# Reshaping a minibinder against a thioredoxin family protein

The target was a thioredoxin family protein from Gammaproteobacteria.

Target sequence: MLANQTSDSIIMLKRLLFCCLLTLCSQALIAAEKGPDAIGLLSQQQLLTNYAAFADEYGRYTPTQQELKQMQALSGVSLVVLFGSWCHDSEREVPRLLKLIAVSGVELENLQLQAVDRNKQHPDKLHTDYKLRYTPTFIVMRDGKELGRVIEKPQQSLAADLAAIAAP

Starting binder: LKSLMILHILITIRAIRIIRRRYNRRREIIRAFNPGVEEEDEAAQRLKRKLRILYIILEIQIQLLQ

In silico complex, binder last:
């Protein structure tokens, strides 16, 4: 009786240990695969197809009606986005901008998605040209002139901050 | 001890739900930017393989409980 209970307990403990090891394997499978860092000009399709963290945030983000109205102030402006594919703030804010543009239907003059390396350097020196300090940086342009920028994270919301820059 | 094993099964079920959501979102984005293309890309195929492995893990965990 006592020997059977001890043997049963040992068997169950071995089963629990194996179960725990399988659980660790399952958690390792959730880990996102890392591809090479993006460098230079990217299309929206390249970014969302090849960078899962950006694609996941794009799918998760649901713009509010207020944010969609605010995006209309960006009609006719150009946006230059300097970001890091390795940067958590970029993984949050850049897909949100893309979703805002897509759902609002606002017609920008131009959109440039420009990736920098982990030292915030760009192969065409755009980090120097735009005096990049933090990623992401969203630069609002009209007729070749910078109207303003949102650095790293918005103060109110990305739509509100960009709209304020675009509409004097 | 059986309660702990059930907890591990639930954790695996959660992992399955996470990977399935990623797969579905990946498919939606690819369709949005490549309409008419039915071929799955390598990232979607990798997520499918992870899902198959997770179902195997779940089956084994249920067998260990019995």
């Amino acid at each position: 009786m006592l020997a059977n209970q001890t043997s049963d307990s040992i068997i169950m403990l071995k089963r629990l240990l194996f179960c725990c090891l399988l659980t660790l394997c399952s958690q390792a499978l959730i880990a996102a695969e890392k591809g090479p860092d993006a460098i230079g000009l990217l299309s929206q399709q390249q970014l969302l197809t090849n960078y899962a963290a950006f694609a996941d945030e794009y799918g998760r983000y649901t713009p509010t009606q207020q944010e969609l109205k605010q995006m209309q102030a960006l009609s006719g402006v150009s946006l230059v986005v300097l970001f890091g594919s390795w940067c958590h703030d970029s993984e949050r804010e850049v897909p949100r901008l893309l979703k805002l543009i897509a759902v609002s239907g606002v017609e920008l003059e131009n959109l440039q998605l420009q990736a920098v390396d982990r030292n915030k350097q760009h192969p065409d020196k755009l980090h120097t040209d735009y005096k990049l300090r933090y990623t992401p940086t969203f630069i609002v342009m009209r007729d070749g002139k910078e109207l303003g920028r949102v650095i790293e994270k918005p103060q109110q919301s990305l739509a509100a901050d960009l709209a304020a820059i675009a509409a004097p | 001890l059986k309660s702990l094993m059930i907890l591990h099964i639930l954790i695996t079920i959660r992992a399955i739900r996470i990977i399935r959501r990623r797969y579905n979102r990946r498919r939606e984005i690819i369709r949005a930017f490549n309409p008419g293309v039915e071929e799955e890309d390598e990232a979607a195929q990798r997520l499918k393989r992870k899902l198959r492995i997770l179902y195997i893990i779940l089956e084994i965990q249920i067998q260990l409980l019995q």

All structures and binding outcomes here were predicted by computer, not measured.

## Along the binder's two helices

The first design combined R26Y and L54A. In helix 1, binder R26 hydrogen-bonded to the backbone of target T49; in helix 2, L54 lay against target S26 and L29. Predicted binding was about the same. The tyrosine kept the packing without the hydrogen bond, while the alanine only grazed L29. New contacts elsewhere may have compensated.

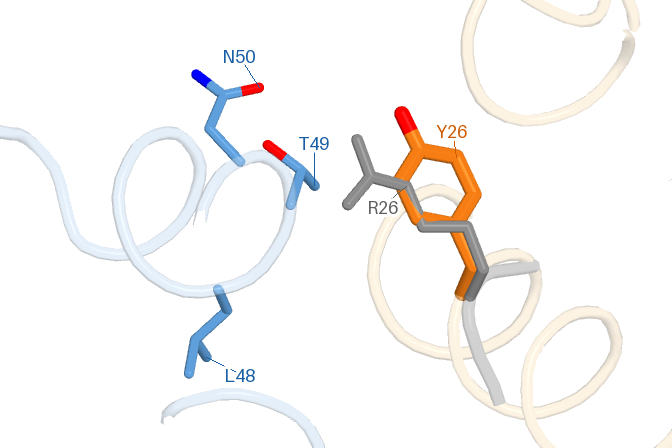
R26Y beside target L48, T49 and N50, with the old side chain gray, the new one orange and target residues blue. Only one of the repeated predictions is pictured each time, with dashes for its possible hydrogen bonds; the text counts only contacts that most of the models share.

Next came L1V and Q61M. Binder L1 touched target M12 and L13, while Q61 packed against target L22 and hydrogen-bonded to T23 and the C19 backbone. Modelled binding stayed level. Valine touched M12 and L16, and methionine filled the glutamine's site without hydrogen bonds, suggesting that packing could suffice there.

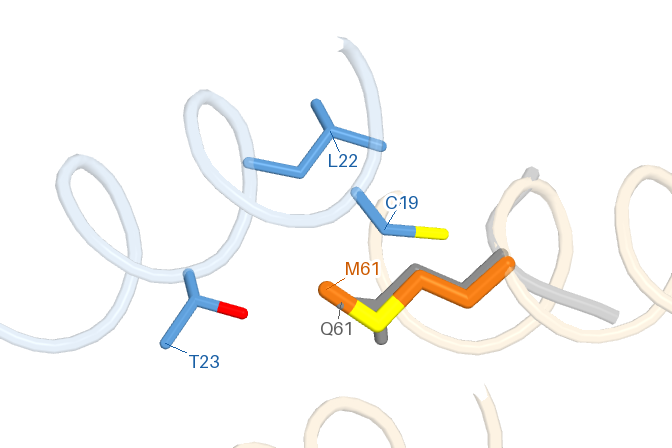
Q61M with target C19, L22 and T23.

A15V and R25A changed a binder alanine that skimmed target S26, Q27 and I30, and an arginine lying against the like-charged target R60. Predicted affinity was similar to the starting design's. Valine packed on S26 and I30, and the repulsion disappeared, but A25 made little contact in return.

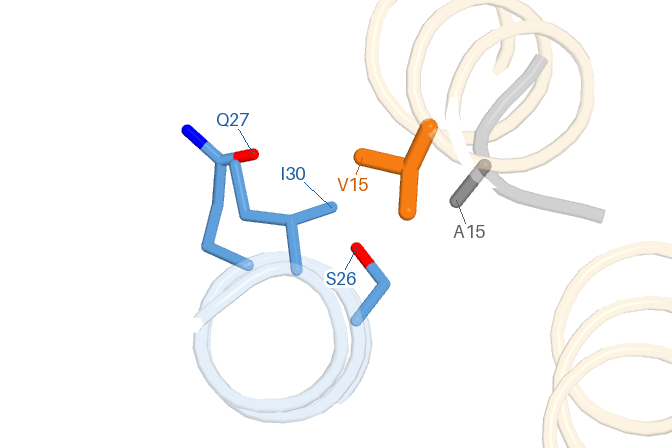
A15V with target S26, Q27 and I30.

Q61E and L64Q altered the end of helix 2, where binder Q61 met target C19, L22 and T23, and L64 covered target R15, F18 and C19. Affinity was expected to hold steady. Both replacements kept those neighbours, perhaps because their side-chain carbons could still pack, although E61 lost the hydrogen bond to C19.

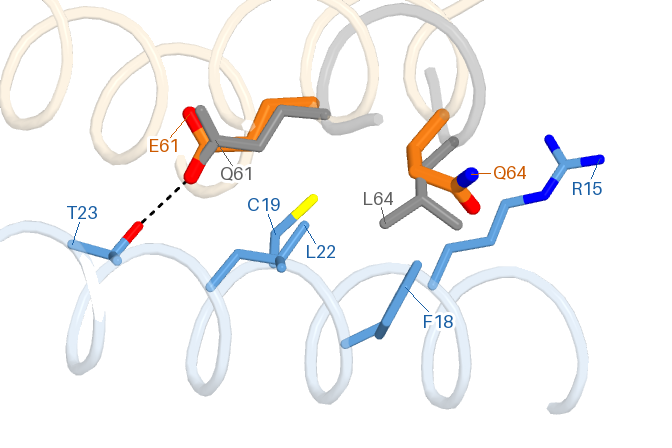
L64Q and Q61E with target R15, F18, C19, L22 and T23.

I19V and I30K replaced binder isoleucines resting on target I30 and T49, respectively. This variant was predicted to engage the target about as strongly as the starting design. Valine hardly reached its partner and lysine found none, so neither contact seemed essential.

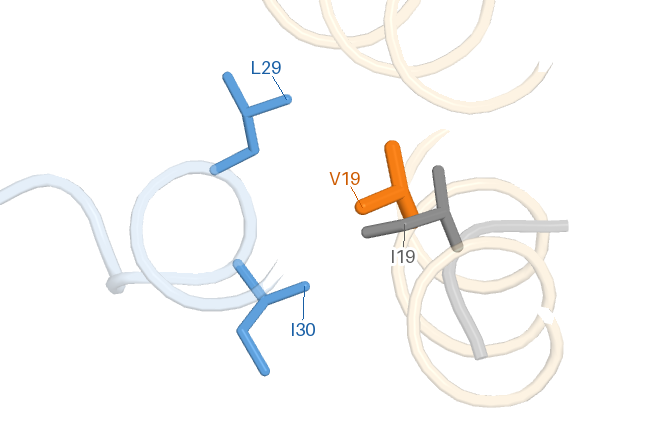
I19V with target L29 and I30.

## Facing target T23 and R60

I11H replaced a binder residue packed on target T23 and Q27, and R25Q removed the charge beside target R60. Computed binding was essentially unchanged. Histidine kept the T23 contact, with a backbone hydrogen bond to Q27. Binder R21 now approached R60, possibly trading one repulsion for another.

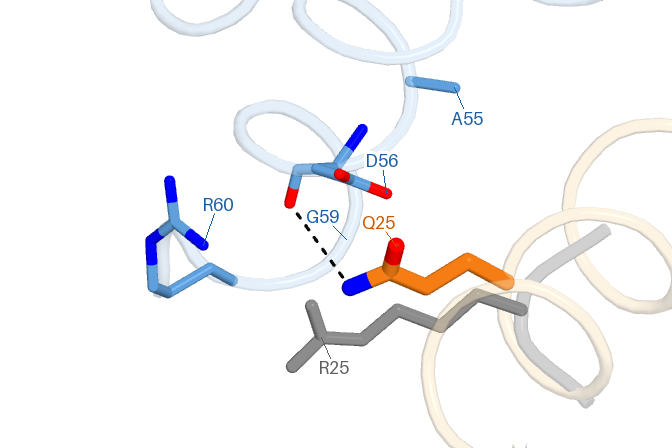
R25Q with target A55, D56, G59 and R60.

R25E reversed that same charge, while L54M changed the binder leucine on target S26 and L29. Predicted binding stayed level. Methionine preserved the packing, but the glutamate ended up near target D56. With both charges on this patch, reversal apparently just moved the conflict.

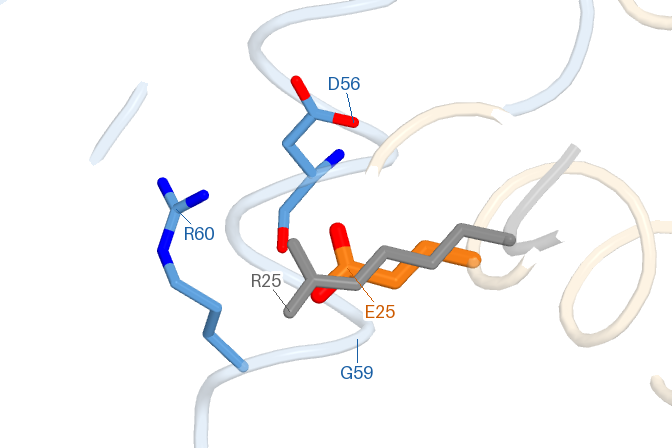
R25E with target D56, G59 and R60.

H8Q came with Q66L. Binder H8 packed on target C19, C20 and T23 and hydrogen-bonded to T23, whereas Q66 only brushed target R15. Modelled affinity was similar. Glutamine reproduced the histidine's contacts and L66 remained peripheral, so little had changed. None of the swaps so far was retained.

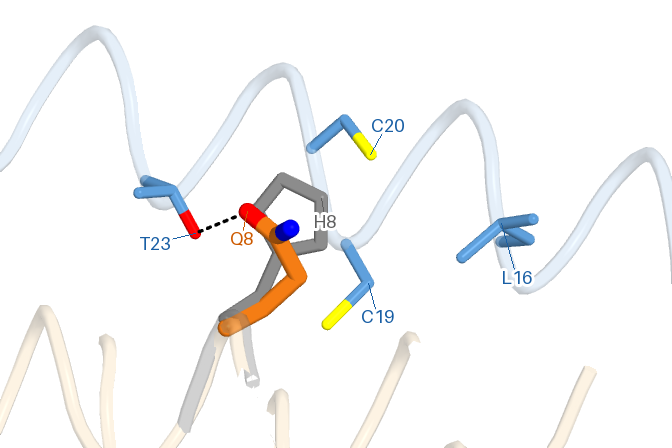
H8Q with target L16, C19, C20 and T23.

H8T replaced that histidine again, alongside L47R at a helix 2 position with no stable target contact. Affinity was predicted to rise, making this the best design so far, and both swaps were carried forward. Threonine kept C19 and C20 but gave up T23. R47 formed a salt bridge with target E33, displacing binder R46 from that role, and binder I19 also packed on E33. This rearrangement may have helped, though the swaps were not separated.

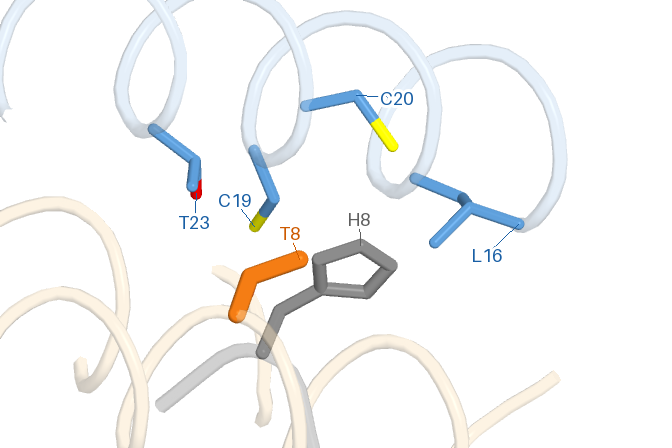
H8T with target L16, C19, C20 and T23.

## The T49 patch and the helix ends

R26P and I30L changed two binder residues that lay on target T49. The variant was predicted to engage less strongly than the best design so far. Proline packed on target L48 and T49 without the arginine's hydrogen bond, and leucine shifted to target Q45. Since R26Y had tolerated losing that bond, proline's strain on the helix was a plausible cause.

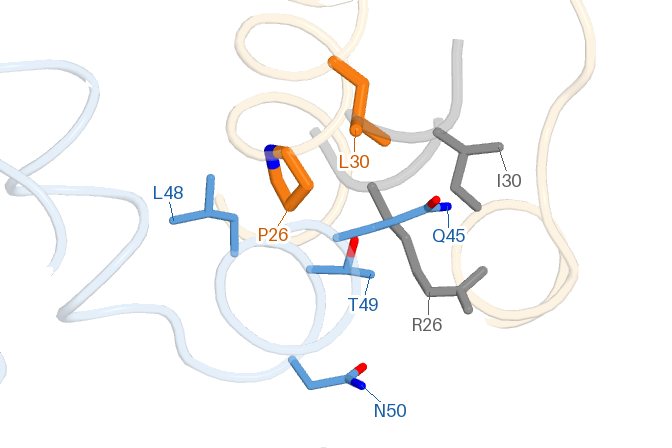
R26P and I30L with target Q45, L48, T49 and N50.

T8H restored histidine where binder T8 touched target C19 and C20, and R21E reversed a charge just within reach of target D56. Predicted binding was weaker. Histidine regained packing on T23, but E21 had no lasting contact, and binder I19 left target E33. An acid near D56 may have been unfavorable.

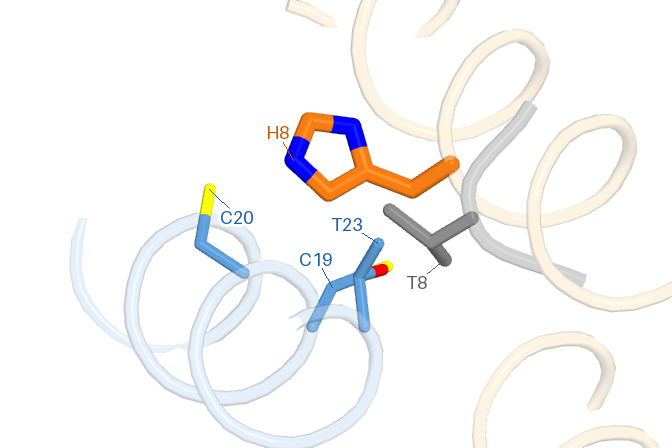
T8H with target C19, C20 and T23.

L54W enlarged the binder residue on target S26 and L29, and Q61M again replaced the glutamine at target C19, L22 and T23. Modelled binding dropped sharply, and the binder could not be placed reliably. Q61M had been tolerated earlier, as had alanine and methionine at 54, so tryptophan's bulk was the likelier problem.

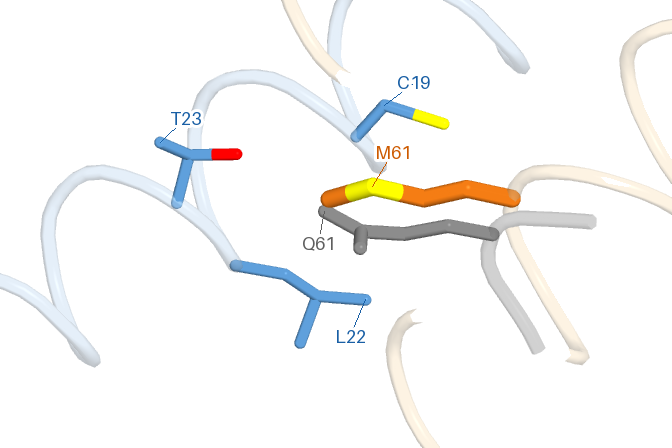
Q61M with target C19, L22 and T23.

L4F and L64K replaced binder leucines lying on target L16 and on target R15, F18 and C19, respectively. Predicted affinity was far lower, again without a trustworthy complex. The ring might have crowded L16, or lysine might have repelled R15 where neutral glutamine had been accepted; no contacts were available to decide.

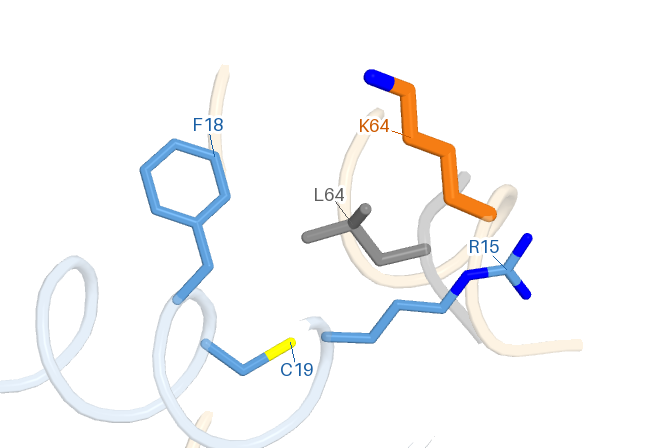
L64K, overlaid on the earlier design's pose, with target R15, F18 and C19.

R25G was paired with I30K. In the best design so far, binder R25 packed on target A55 and salt-bridged to D56, while binder I30 rested on target T49. Affinity was expected to fall, and both replacements lost nearly all contact. I30K had been tolerated before, as had removing R25 when it faced target R60. Losing the newer salt bridge, or loosening the helix with glycine, probably explained the difference.

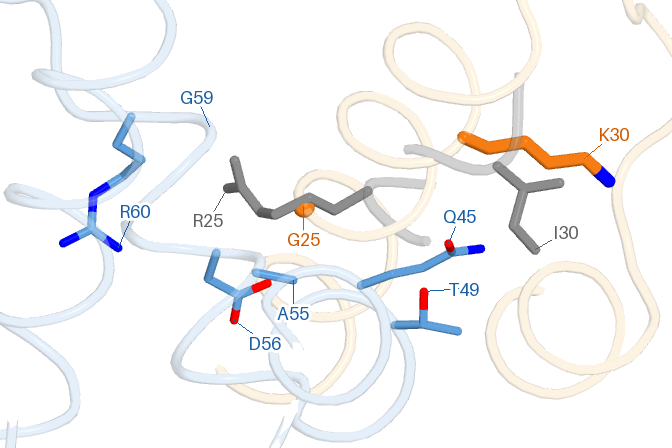
R25G and I30K with target Q45, T49, A55, D56, G59 and R60.

## Along helix 1 and its neighbours

S3I changed a binder residue with no regular target partner, and T8H again replaced the threonine on target C19 and C20. The variant was predicted to engage about as strongly as the best design so far. I3 stayed clear of the target, and histidine recovered its hydrogen bond to T23. This pointed to L47R for the earlier gain and R21E for the earlier loss.

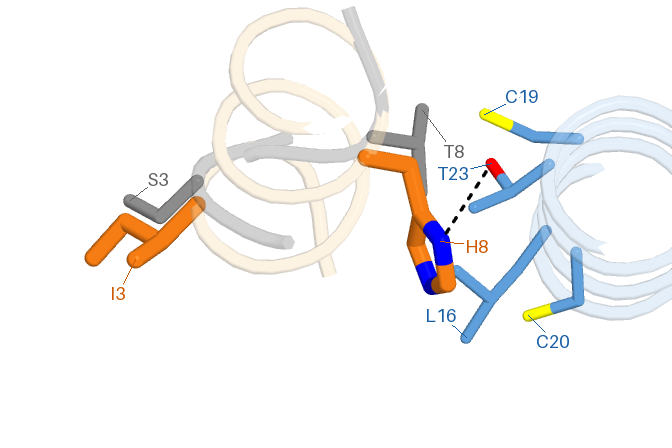
T8H and S3I with target L16, C19, C20 and T23.

R14W and A44D changed binder positions in helices 1 and 2, neither in steady contact with the target. Predicted binding was much stronger, and both swaps were kept in the new best design so far. W14 merely brushed target Q27, and D44 touched nothing consistently. Elsewhere, binder I18 packed on target I30 and binder R22 gained a salt bridge to target D56. The swaps' own contacts did not explain the gain; they may have settled the helices indirectly.

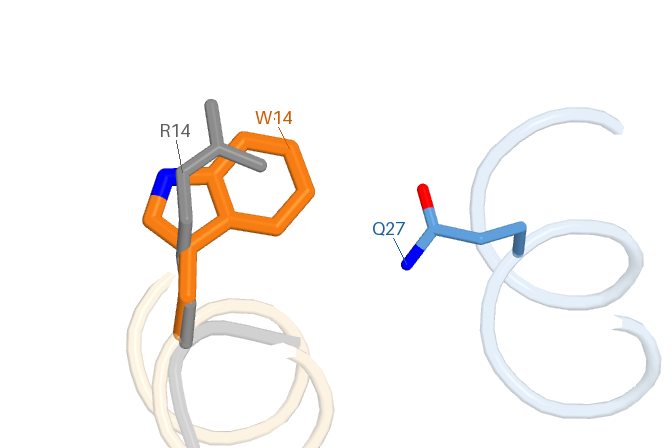
R14W with target Q27.

M5H and L54S replaced binder residues packed on target L16 and C19, and on target S26 and L29, respectively. Modelled binding dropped. Histidine hydrogen-bonded to the L16 backbone but left C19, and serine scarcely reached L29. The salt bridges from binder R21 to target D56 and binder R22 to target E33 also disappeared. Alanine had been tolerated at 54, so added polarity at either site seemed likelier than lost size alone.

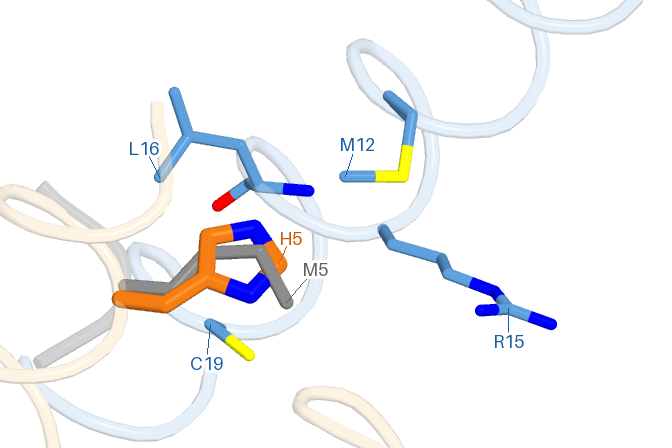
M5H with target M12, R15, L16 and C19.

L4N changed the binder leucine on target L16, and F33E the ring lying on target Q44 and Q45. Predicted affinity was far lower than for the best design so far. Asparagine still touched L16, but the glutamate lost hold of the target, and binder R21 lost its bridge to target D56. Removing the ring's broad surface probably hurt, although a polar residue at 4 could also have contributed.

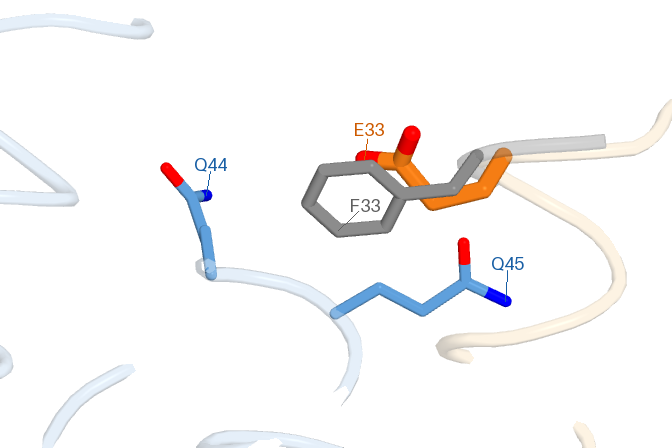
F33E with target Q44 and Q45.

## What this target wants from a binder

The best design overall carried H8T, R14W, A44D and L47R. It had a confidently modelled interface and was predicted to bind far better than the starting design.

Final binder: LKSLMILTILITIWAIRIIRRRYNRRREIIRAFNPGVEEEDEADQRRKRKLRILYIILEIQIQLLQ

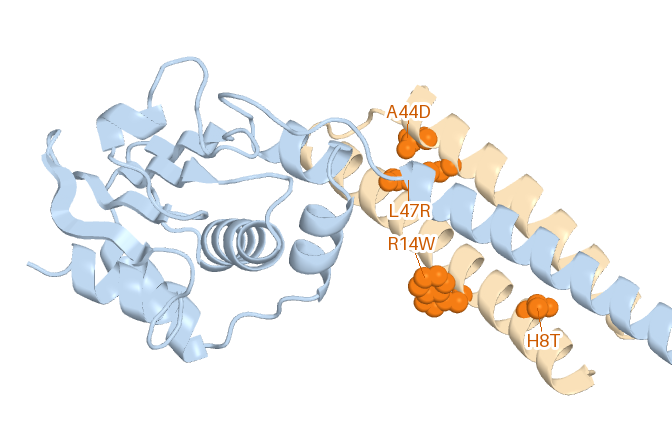
The final complex, with the target pale blue, the binder pale orange and side chains that differ from the start as orange spheres.

The predictions favored nonpolar packing along the target helix from M12 to I30, supplied by binder L4, M5, I11, I18 and I19 in helix 1 and I53, L54, I57, I60 and L64 in helix 2. They also favored keeping binder F33 against target Q44 and Q45. Positive side chains suited the acidic sites, with binder R22, R47 and K50 at target E33, and binder R21, R22 and R25 at target D56. W14 and D44 were best kept together, since their contributions were never separated.

Binder position 8 accepted threonine, histidine or glutamine, and 61 tolerated methionine or glutamate in the starting design. The predictions argued against proline or glycine in this part of helix 1, at 26 and 25, and against acids at 21 or 33, tryptophan at 54 and lysine at 64. They also disfavored a ring or asparagine at 4, and the polar pair H5 and S54. Each warning came from paired swaps, so blame for any single residue remains an inference.